Reading a nanobody interface on a Succinimonas ATP-binding protein

Our target is an ATP-binding protein from Succinimonas: MITIQIPASMEQILVLRKNISEALPEQYRELTFKAELITEELLTNICKYAKNDTTLKVSFACGMSFIDRHPAFLIELADTGNEHNPFIHLKTSGIEGSIEERSIGGVGLHLVEEMASHFVYSWVDSKNKIQIFLNVE

Our starting binder is a nanobody, numbered sequentially along its chain: DVQLVESGGGLVQPGGSLRLSCAASESISSFFYMAWYRQGPGEQRELVAVILSSGSTDYADSVKGRFTISRDNAKNMVYLLMSNLRPEDTAVYYCNRNSLSPWGQGTQVTVSS

Here is the predicted structure of the unmutated complex.
Amino acid sequence: MITIQIPASMEQILVLRKNISEALPEQYRELTFKAELITEELLTNICKYAKNDTTLKVSFACGMSFIDRHPAFLIELADTGNEHNPFIHLKTSGIEGSIEERSIGGVGLHLVEEMASHFVYSWVDSKNKIQIFLNVE
Amino acid sequence: DVQLVESGGGLVQPGGSLRLSCAASESISSFFYMAWYRQGPGEQRELVAVILSSGSTDYADSVKGRFTISRDNAKNMVYLLMSNLRPEDTAVYYCNRNSLSPWGQGTQVTVSS
Repeated sequence: MITIQIPASMEQILVLRKNISEALPEQYRELTFKAELITEELLTNICKYAKNDTTLKVSFACGMSFIDRHPAFLIELADTGNEHNPFIHLKTSGIEGSIEERSIGGVGLHLVEEMASHFVYSWVDSKNKIQIFLNVE
Repeated sequence: DVQLVESGGGLVQPGGSLRLSCAASESISSFFYMAWYRQGPGEQRELVAVILSSGSTDYADSVKGRFTISRDNAKNMVYLLMSNLRPEDTAVYYCNRNSLSPWGQGTQVTVSS
């Protein structure tokens, strides 16, 4: 997997979309929609968090990988912002249909959680790192 | 953030058609996906249709072949063309873009004979 560095801006979605297209094998092209949607949502959250902080750095990587010995397409974004797990409220609620959760923009992250076969948040080397795995079968 | 206002709902008979509109208060950048959701009585809000920044679309299985999402970035509009409507399509319909905007009031669609 090749890691690229990007600024925290939404026009970078054009670069990320191209990377997904080049890394996703032709036989798994059906995953393109999910991969792009997940990437747009994750980048949007980083850009919202960054605001105008020009010191915030973003890294992106994607490619074929494995989860529990099953082949999967991996999407990874990391940022140098303050420690923040964007999925934390989704896990702590445990109760679907909460009005508080519905009134804030967390619905896009619910889509990521629903579409991902597996996802991991970590805080490593002073970076937020999110890894999304899409099973190819 | 951008305000989104849904319109075009109404009462329609089974088999009928409606076109819903979603107007944005300011330019919706071509870099954001847009989506329609619906919530029936006593139900959870569910995703109905998505249009990516690339223009690619996808739909819930229950509406595939009957609903079409589209966007006109020059007019700051998103549309949902609904055809061959069924009673189970009765819901409040909402548009949204990813994590950036709060929910609007929605537009009521009622399919009843």

The site is mostly helical. The target offers nonpolar surface at Met10, Ile13, Leu14, Phe33 and Leu37, alongside a polar stretch including Arg17, Glu36, Glu40, Glu41 and Thr44. Every structure and effect here comes from computation, and none has been confirmed by experiment. Each round makes substitutions in the parent sequence, our best binder so far.

We begin with aspartate in place of Ser54, tryptophan in place of Asp58 and glutamine in place of Asn98. Introduced together, these are predicted to impair binding severely, and no reliable complex emerges. In the parent, Ser54 of CDR2 hydrogen-bonds to the target's Glu36, Asp58 rests against its Phe33, and Asn98 of CDR3 hydrogen-bonds to its Thr44. Aspartate might repel Glu36, but we cannot separate the three effects. The parent stays.

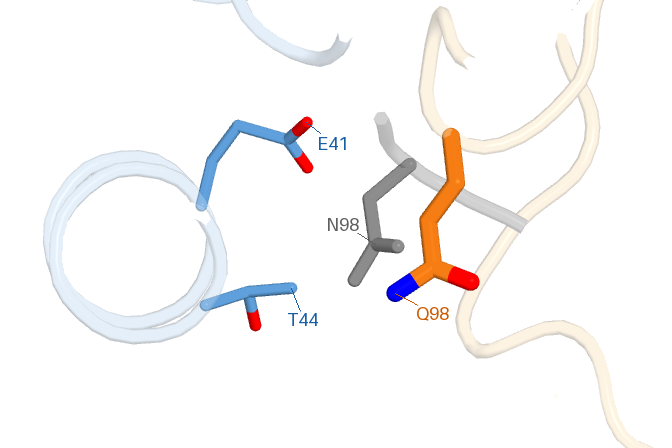
Glutamine in place of Asn98 near target Glu41 and Thr44, with the old side chain gray, the new one orange and the target blue. The close-ups each come from a single predicted structure, whose polar contacts are dashed; the text follows the consensus of the predictions, so the two can differ.

Next come arginine in place of Leu52 and aspartate in place of Ser54. Under this pair, predicted affinity goes down sharply. Leu52 lies against the target's Phe33 and Leu37, a greasy patch that probably suits a charged group poorly. Without a trustworthy pose, that remains an inference, and the aspartate may contribute too.

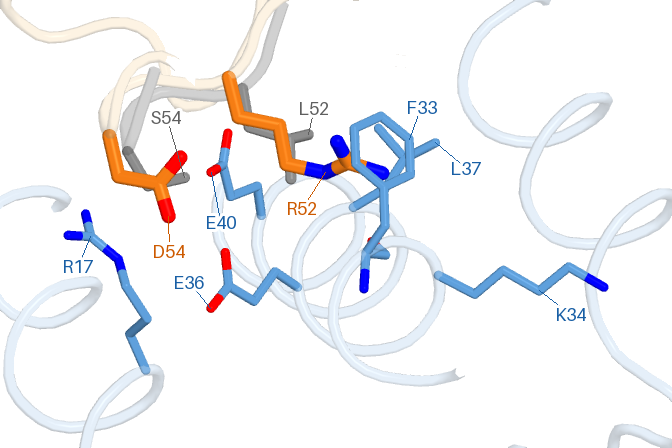
Arginine 52 and aspartate 54, overlaid on the parent's pose, near target Arg17, Phe33, Glu36 and Leu37.

Now take histidine in place of Phe32, arginine in place of Ser56 and tryptophan in place of Asp58. Computationally, this is likely a major setback, with no settled binding mode. Phe32 of CDR1 normally covers the target's Met10 and Thr44, while the other two positions meet its Phe33. Histidine offers a more polar ring, and the larger CDR2 side chains may be hard to fit.

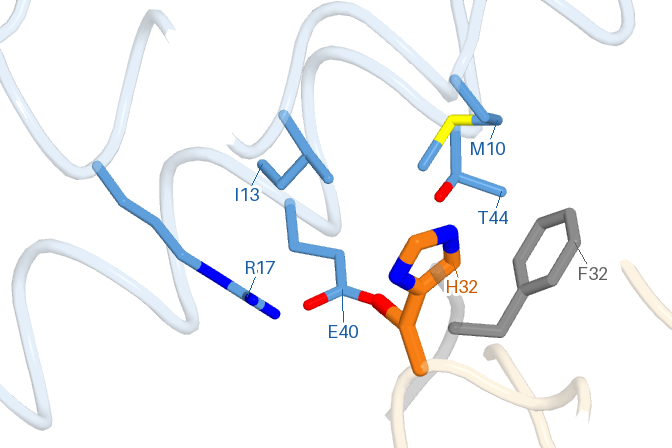
Histidine in place of Phe32, with target Met10, Ile13 and Thr44.

With tyrosine in place of Ser56 and glycine in place of Ser99, the modelled interaction is badly undermined, and its geometry becomes uncertain. Glycine removes the hydroxyl that bonds to the target's Glu41 and may loosen CDR3. Tyrosine could in principle stack on the target's Phe33, but its rigid ring may not fit there.

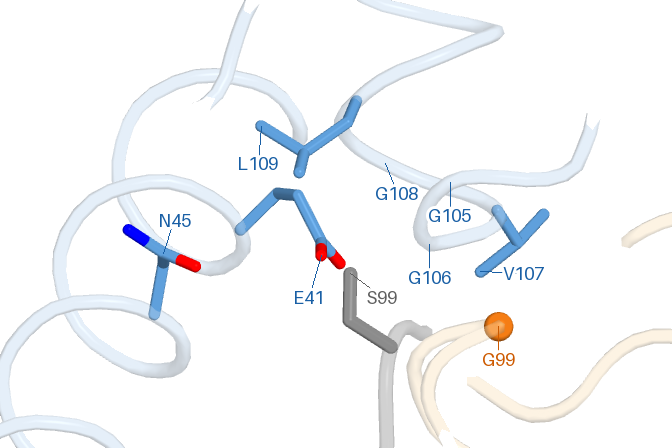
Glycine in place of Ser99, with target Glu41, Asn45 and Val107.

In CDR1 we try tyrosine in place of both Phe31 and Phe32. Our model estimates that this greatly diminishes binding, and it cannot place the binder with confidence. Phe31 nestles among the target's Met10, Glu11, Ile13 and Leu14, and Phe32 shares Met10. Each ring gains only a hydroxyl, so I infer that at least one has no room or partner for it.

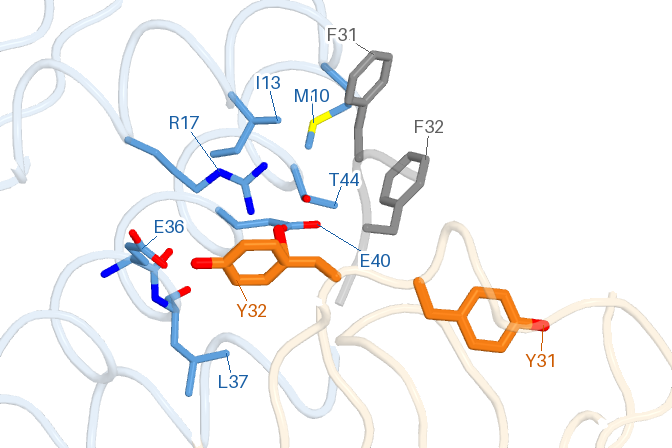
Tyrosines 31 and 32, with target Met10, Ile13, Arg17 and Glu40.

The next round has valine in place of Phe31, threonine in place of Ser54 and valine in place of Leu100. Predicted engagement of the target wanes dramatically, leaving no dependable pose. The valines may fall short of the surfaces their predecessors cover, around the target's Met10 for Phe31 and its Thr44 and Lys48 for Leu100. Threonine keeps a hydroxyl but adds a branch. We still hold the starting sequence.

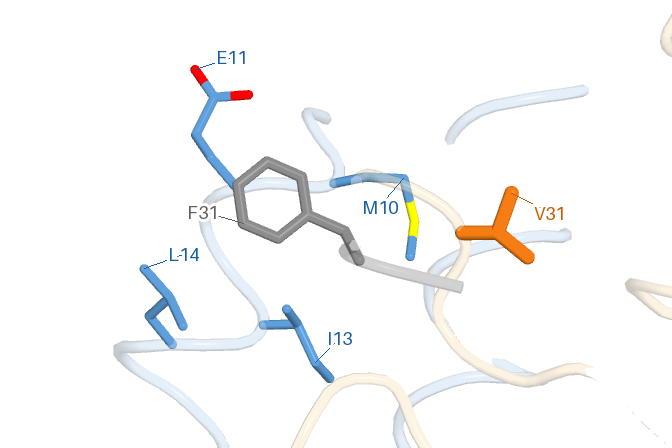
Valine in place of Phe31, overlaid on the parent's pose, with target Met10, Glu11, Ile13 and Leu14.

Turning to CDR3, we put threonine in place of Asn98 and glutamate in place of Pro102. In this binder, the pair is predicted to improve binding. Thr98 still lies against the target's Thr44, though the hydrogen bond is gone. Pro102 only grazed the target's Ser103, and Glu102 finds no consistent partner. The framework's Tyr37 and Leu47 even lose touch with the target's Val107 and Leu111, so contacts do not explain the gain. Both substitutions enter the parent sequence.

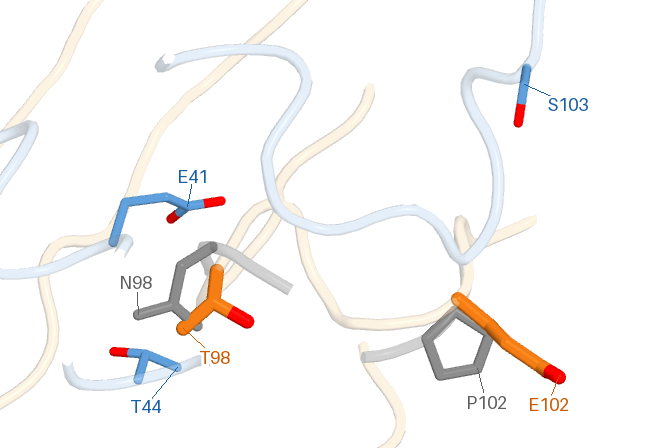
Threonine 98 and glutamate 102, with target Glu41, Thr44 and Ser103.

On that parent we place leucine in place of Val50, leucine in place of Ser56 and alanine in place of Thr98. Under these substitutions, computed affinity goes up. Leu50 keeps valine's contact with the target's Phe33, and Leu56 reaches its Thr32 as well as Phe33. Ala98 merely brushes the target's Glu41 and Thr44. Elsewhere, the binder's Tyr37 returns to Val107 and its Ser54 regains a hydrogen bond to Glu36. Better nonpolar cover for Phe33 is a plausible explanation, though no substitution is tested alone. All three carry forward.

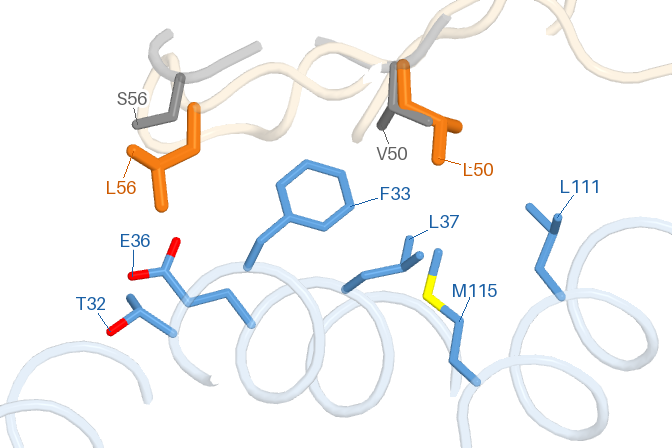
Leucines 50 and 56, with target Thr32, Phe33, Leu37 and Leu111.

Leucine in place of Phe31, with aspartate in place of Ser99, is likely a wash for predicted binding. Leu31 retains the target's Met10 and Glu11 but lets go of Ile13 and Leu14. Ser99, which by now rests on the target's Thr44, gives way to an aspartate making a backbone hydrogen bond with its Lys48. Loss and gain may cancel, or both may be minor. We keep the parent.

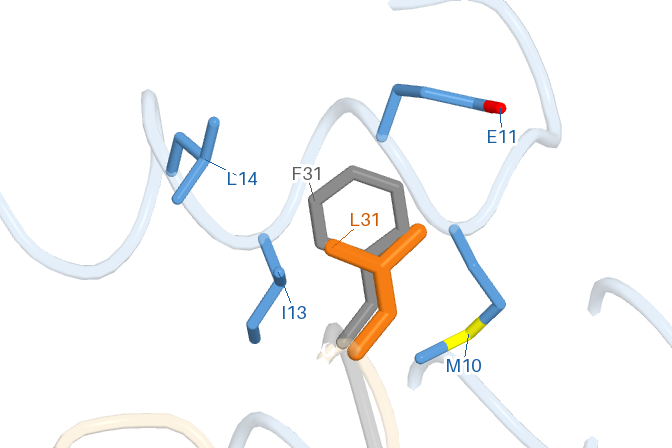
Leucine in place of Phe31, with target Met10, Glu11, Ile13 and Leu14.

Due to aspartate in place of Leu50 and tryptophan in place of Leu52, the computed interaction is deeply undermined, with no credible arrangement of the chains. Both leucines sit on the target's Phe33, and Leu52 also meets its Glu36 and Leu37. Burying a carboxylate there would probably be costly, and tryptophan may be too bulky.

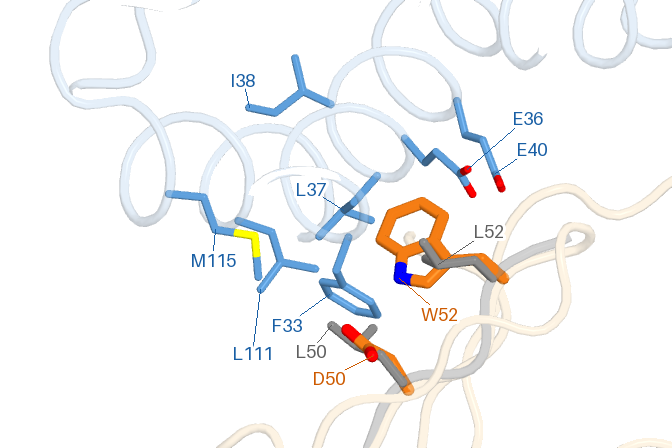
Aspartate 50 and tryptophan 52, overlaid on the parent's pose, with target Phe33, Glu36 and Leu37.

Consider asparagine in place of Ser53, aspartate in place of Ser54 and leucine in place of Asp58. We estimate that they diminish binding drastically, and the pose is unresolved. The parent's Ser53 hydrogen-bonds to the target's Arg17 and Glu40, with a backbone bond to Glu40 too, while Ser54 touches Arg17 and bonds to Glu36. That network may need small hydroxyl side chains, although the leucine could share the blame.

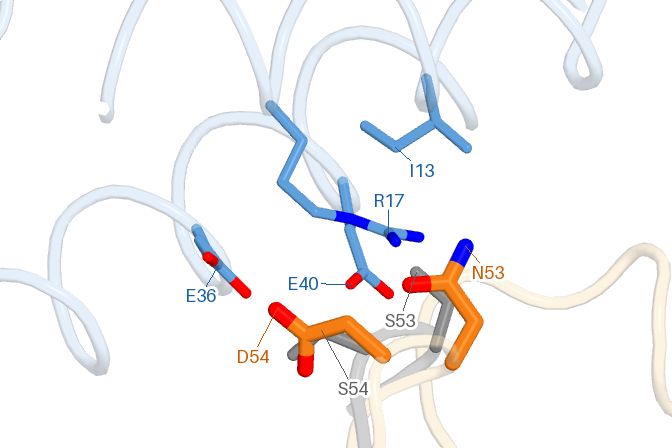
Asparagine 53 and aspartate 54, overlaid on the parent's pose, with target Arg17, Glu36 and Glu40.

With glycine in place of Leu52, asparagine in place of Ser54 and glycine in place of Ser101, modelled engagement wanes steeply and no convincing complex forms. The glycines remove side chains that meet the target's Phe33 and Leu37 from CDR2, and its Ile104 from CDR3. Asparagine is neutral, so if position 54 contributes, charge cannot be the whole story there.

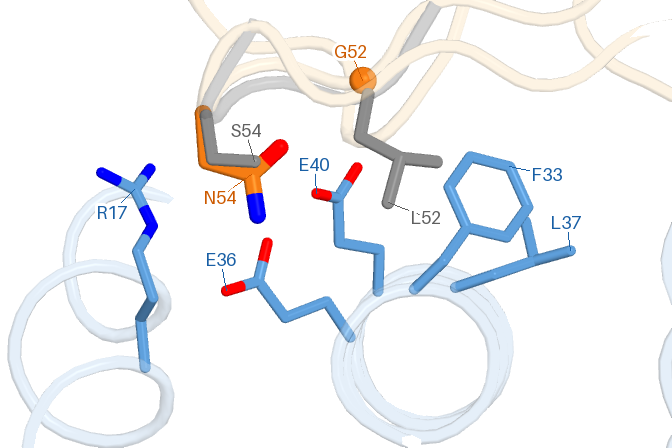
Glycine 52 and asparagine 54, overlaid on the parent's pose, with target Arg17, Phe33, Glu36 and Leu37.

Histidine in place of Ser54, tyrosine in place of Leu56 and leucine in place of Asp58 are predicted to impair binding heavily, with no clear docking position. Rings now stand where serine bonded to the target's Glu36 and leucine covered its Thr32 and Phe33, so crowding is plausible. Asp58's simple contact with Phe33 does not explain why variants lacking it keep faring poorly.

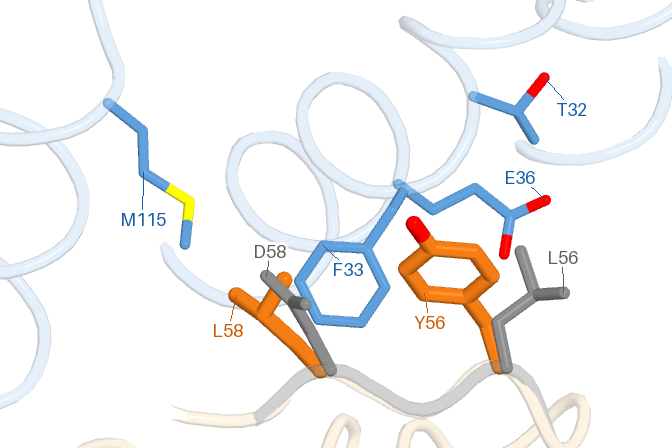
Tyrosine 56 and leucine 58, with target Thr32, Phe33 and Glu36.

Under leucine in place of Phe31, glycine in place of Tyr33 and arginine in place of Ser53, expected affinity plunges and the pose is lost. The binder's Tyr33 lies against the target's Leu37, Glu40, Glu41 and Leu111, hydrogen-bonding to Glu41 and making a backbone bond with Glu40. Glycine would leave a hole, and arginine would approach the target's like-charged Arg17. Since leucine 31 was tolerated earlier, I suspect these two.

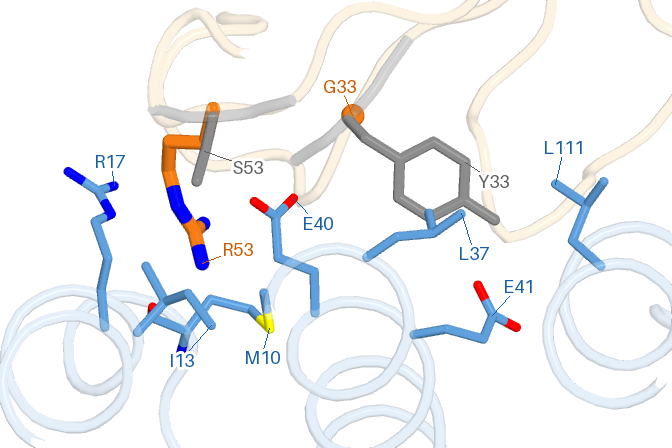
Glycine 33 and arginine 53, overlaid on the parent's pose, with target Arg17, Leu37, Glu40 and Glu41.

Valine in place of Leu52, leucine in place of Ser54 and aspartate in place of Ser99 are likely a serious setback for predicted binding, again without a reliable structure. Valine shortens the reach toward the target's Phe33 and Leu37, and leucine cannot supply serine's hydrogen bond to its Glu36. Aspartate 99 appeared in a neutral round, so the CDR2 pair seems the likelier cause.

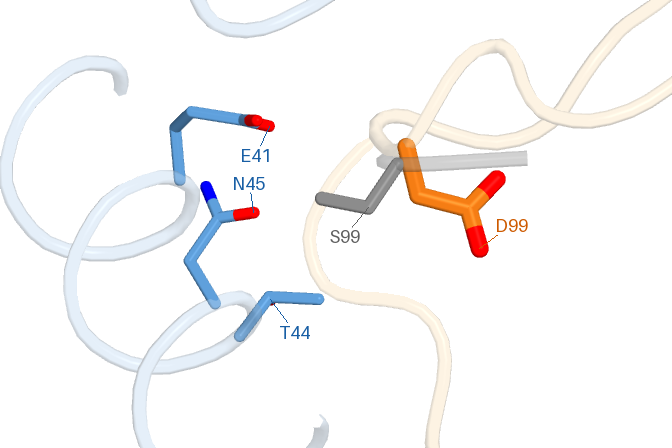
Aspartate in place of Ser99, overlaid on the parent's pose, with target Glu41, Thr44 and Asn45.

Our best design, then, comes from round eight and carries Leu50, Leu56, Ala98 and Glu102. It is predicted to bind far better than the start, with moderate confidence in the interface: DVQLVESGGGLVQPGGSLRLSCAASESISSFFYMAWYRQGPGEQRELVALILSSGLTDYADSVKGRFTISRDNAKNMVYLLMSNLRPEDTAVYYCNRASLSEWGQGTQVTVSS

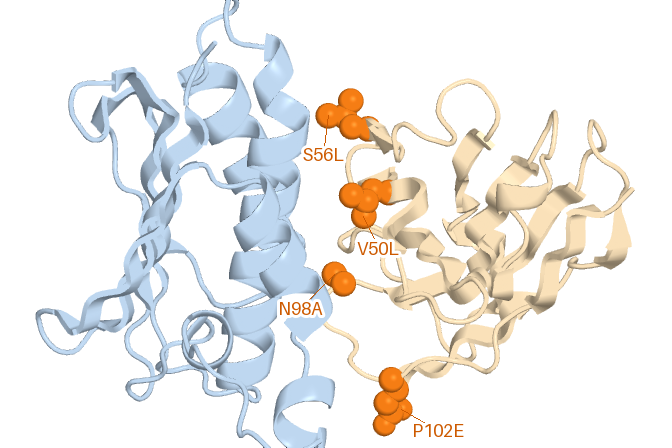
The final complex, with the target pale blue, the binder pale orange and the side chains that differ from the start as orange spheres.

So what does this target want? The predictions favor nonpolar cover for its Met10 region from the binder's Phe31 and Phe32, with leucine tolerated at 31 in one combination. They favor keeping Tyr33 against the target's Leu37 and Glu41, and medium-sized aliphatic side chains, leucines at 50, 52 and 56, around its Phe33, with Asp58 retained. Serines at 53 and 54 suit the target's Arg17, Glu36 and Glu40. A small residue at binder position 98 and Glu102 accompany the gains, while Ser99, Ser101, Tyr37 and Trp103 cover the target's Thr44, Ile104 and Val107.

The predictions argue against tyrosines at both 31 and 32, new charges or large rings around the target's Phe33, glycine at contact positions, and replacing Leu52 or either of those CDR2 serines. Because every substitution came with others, these are leanings drawn from combinations, and each awaits a test of its own.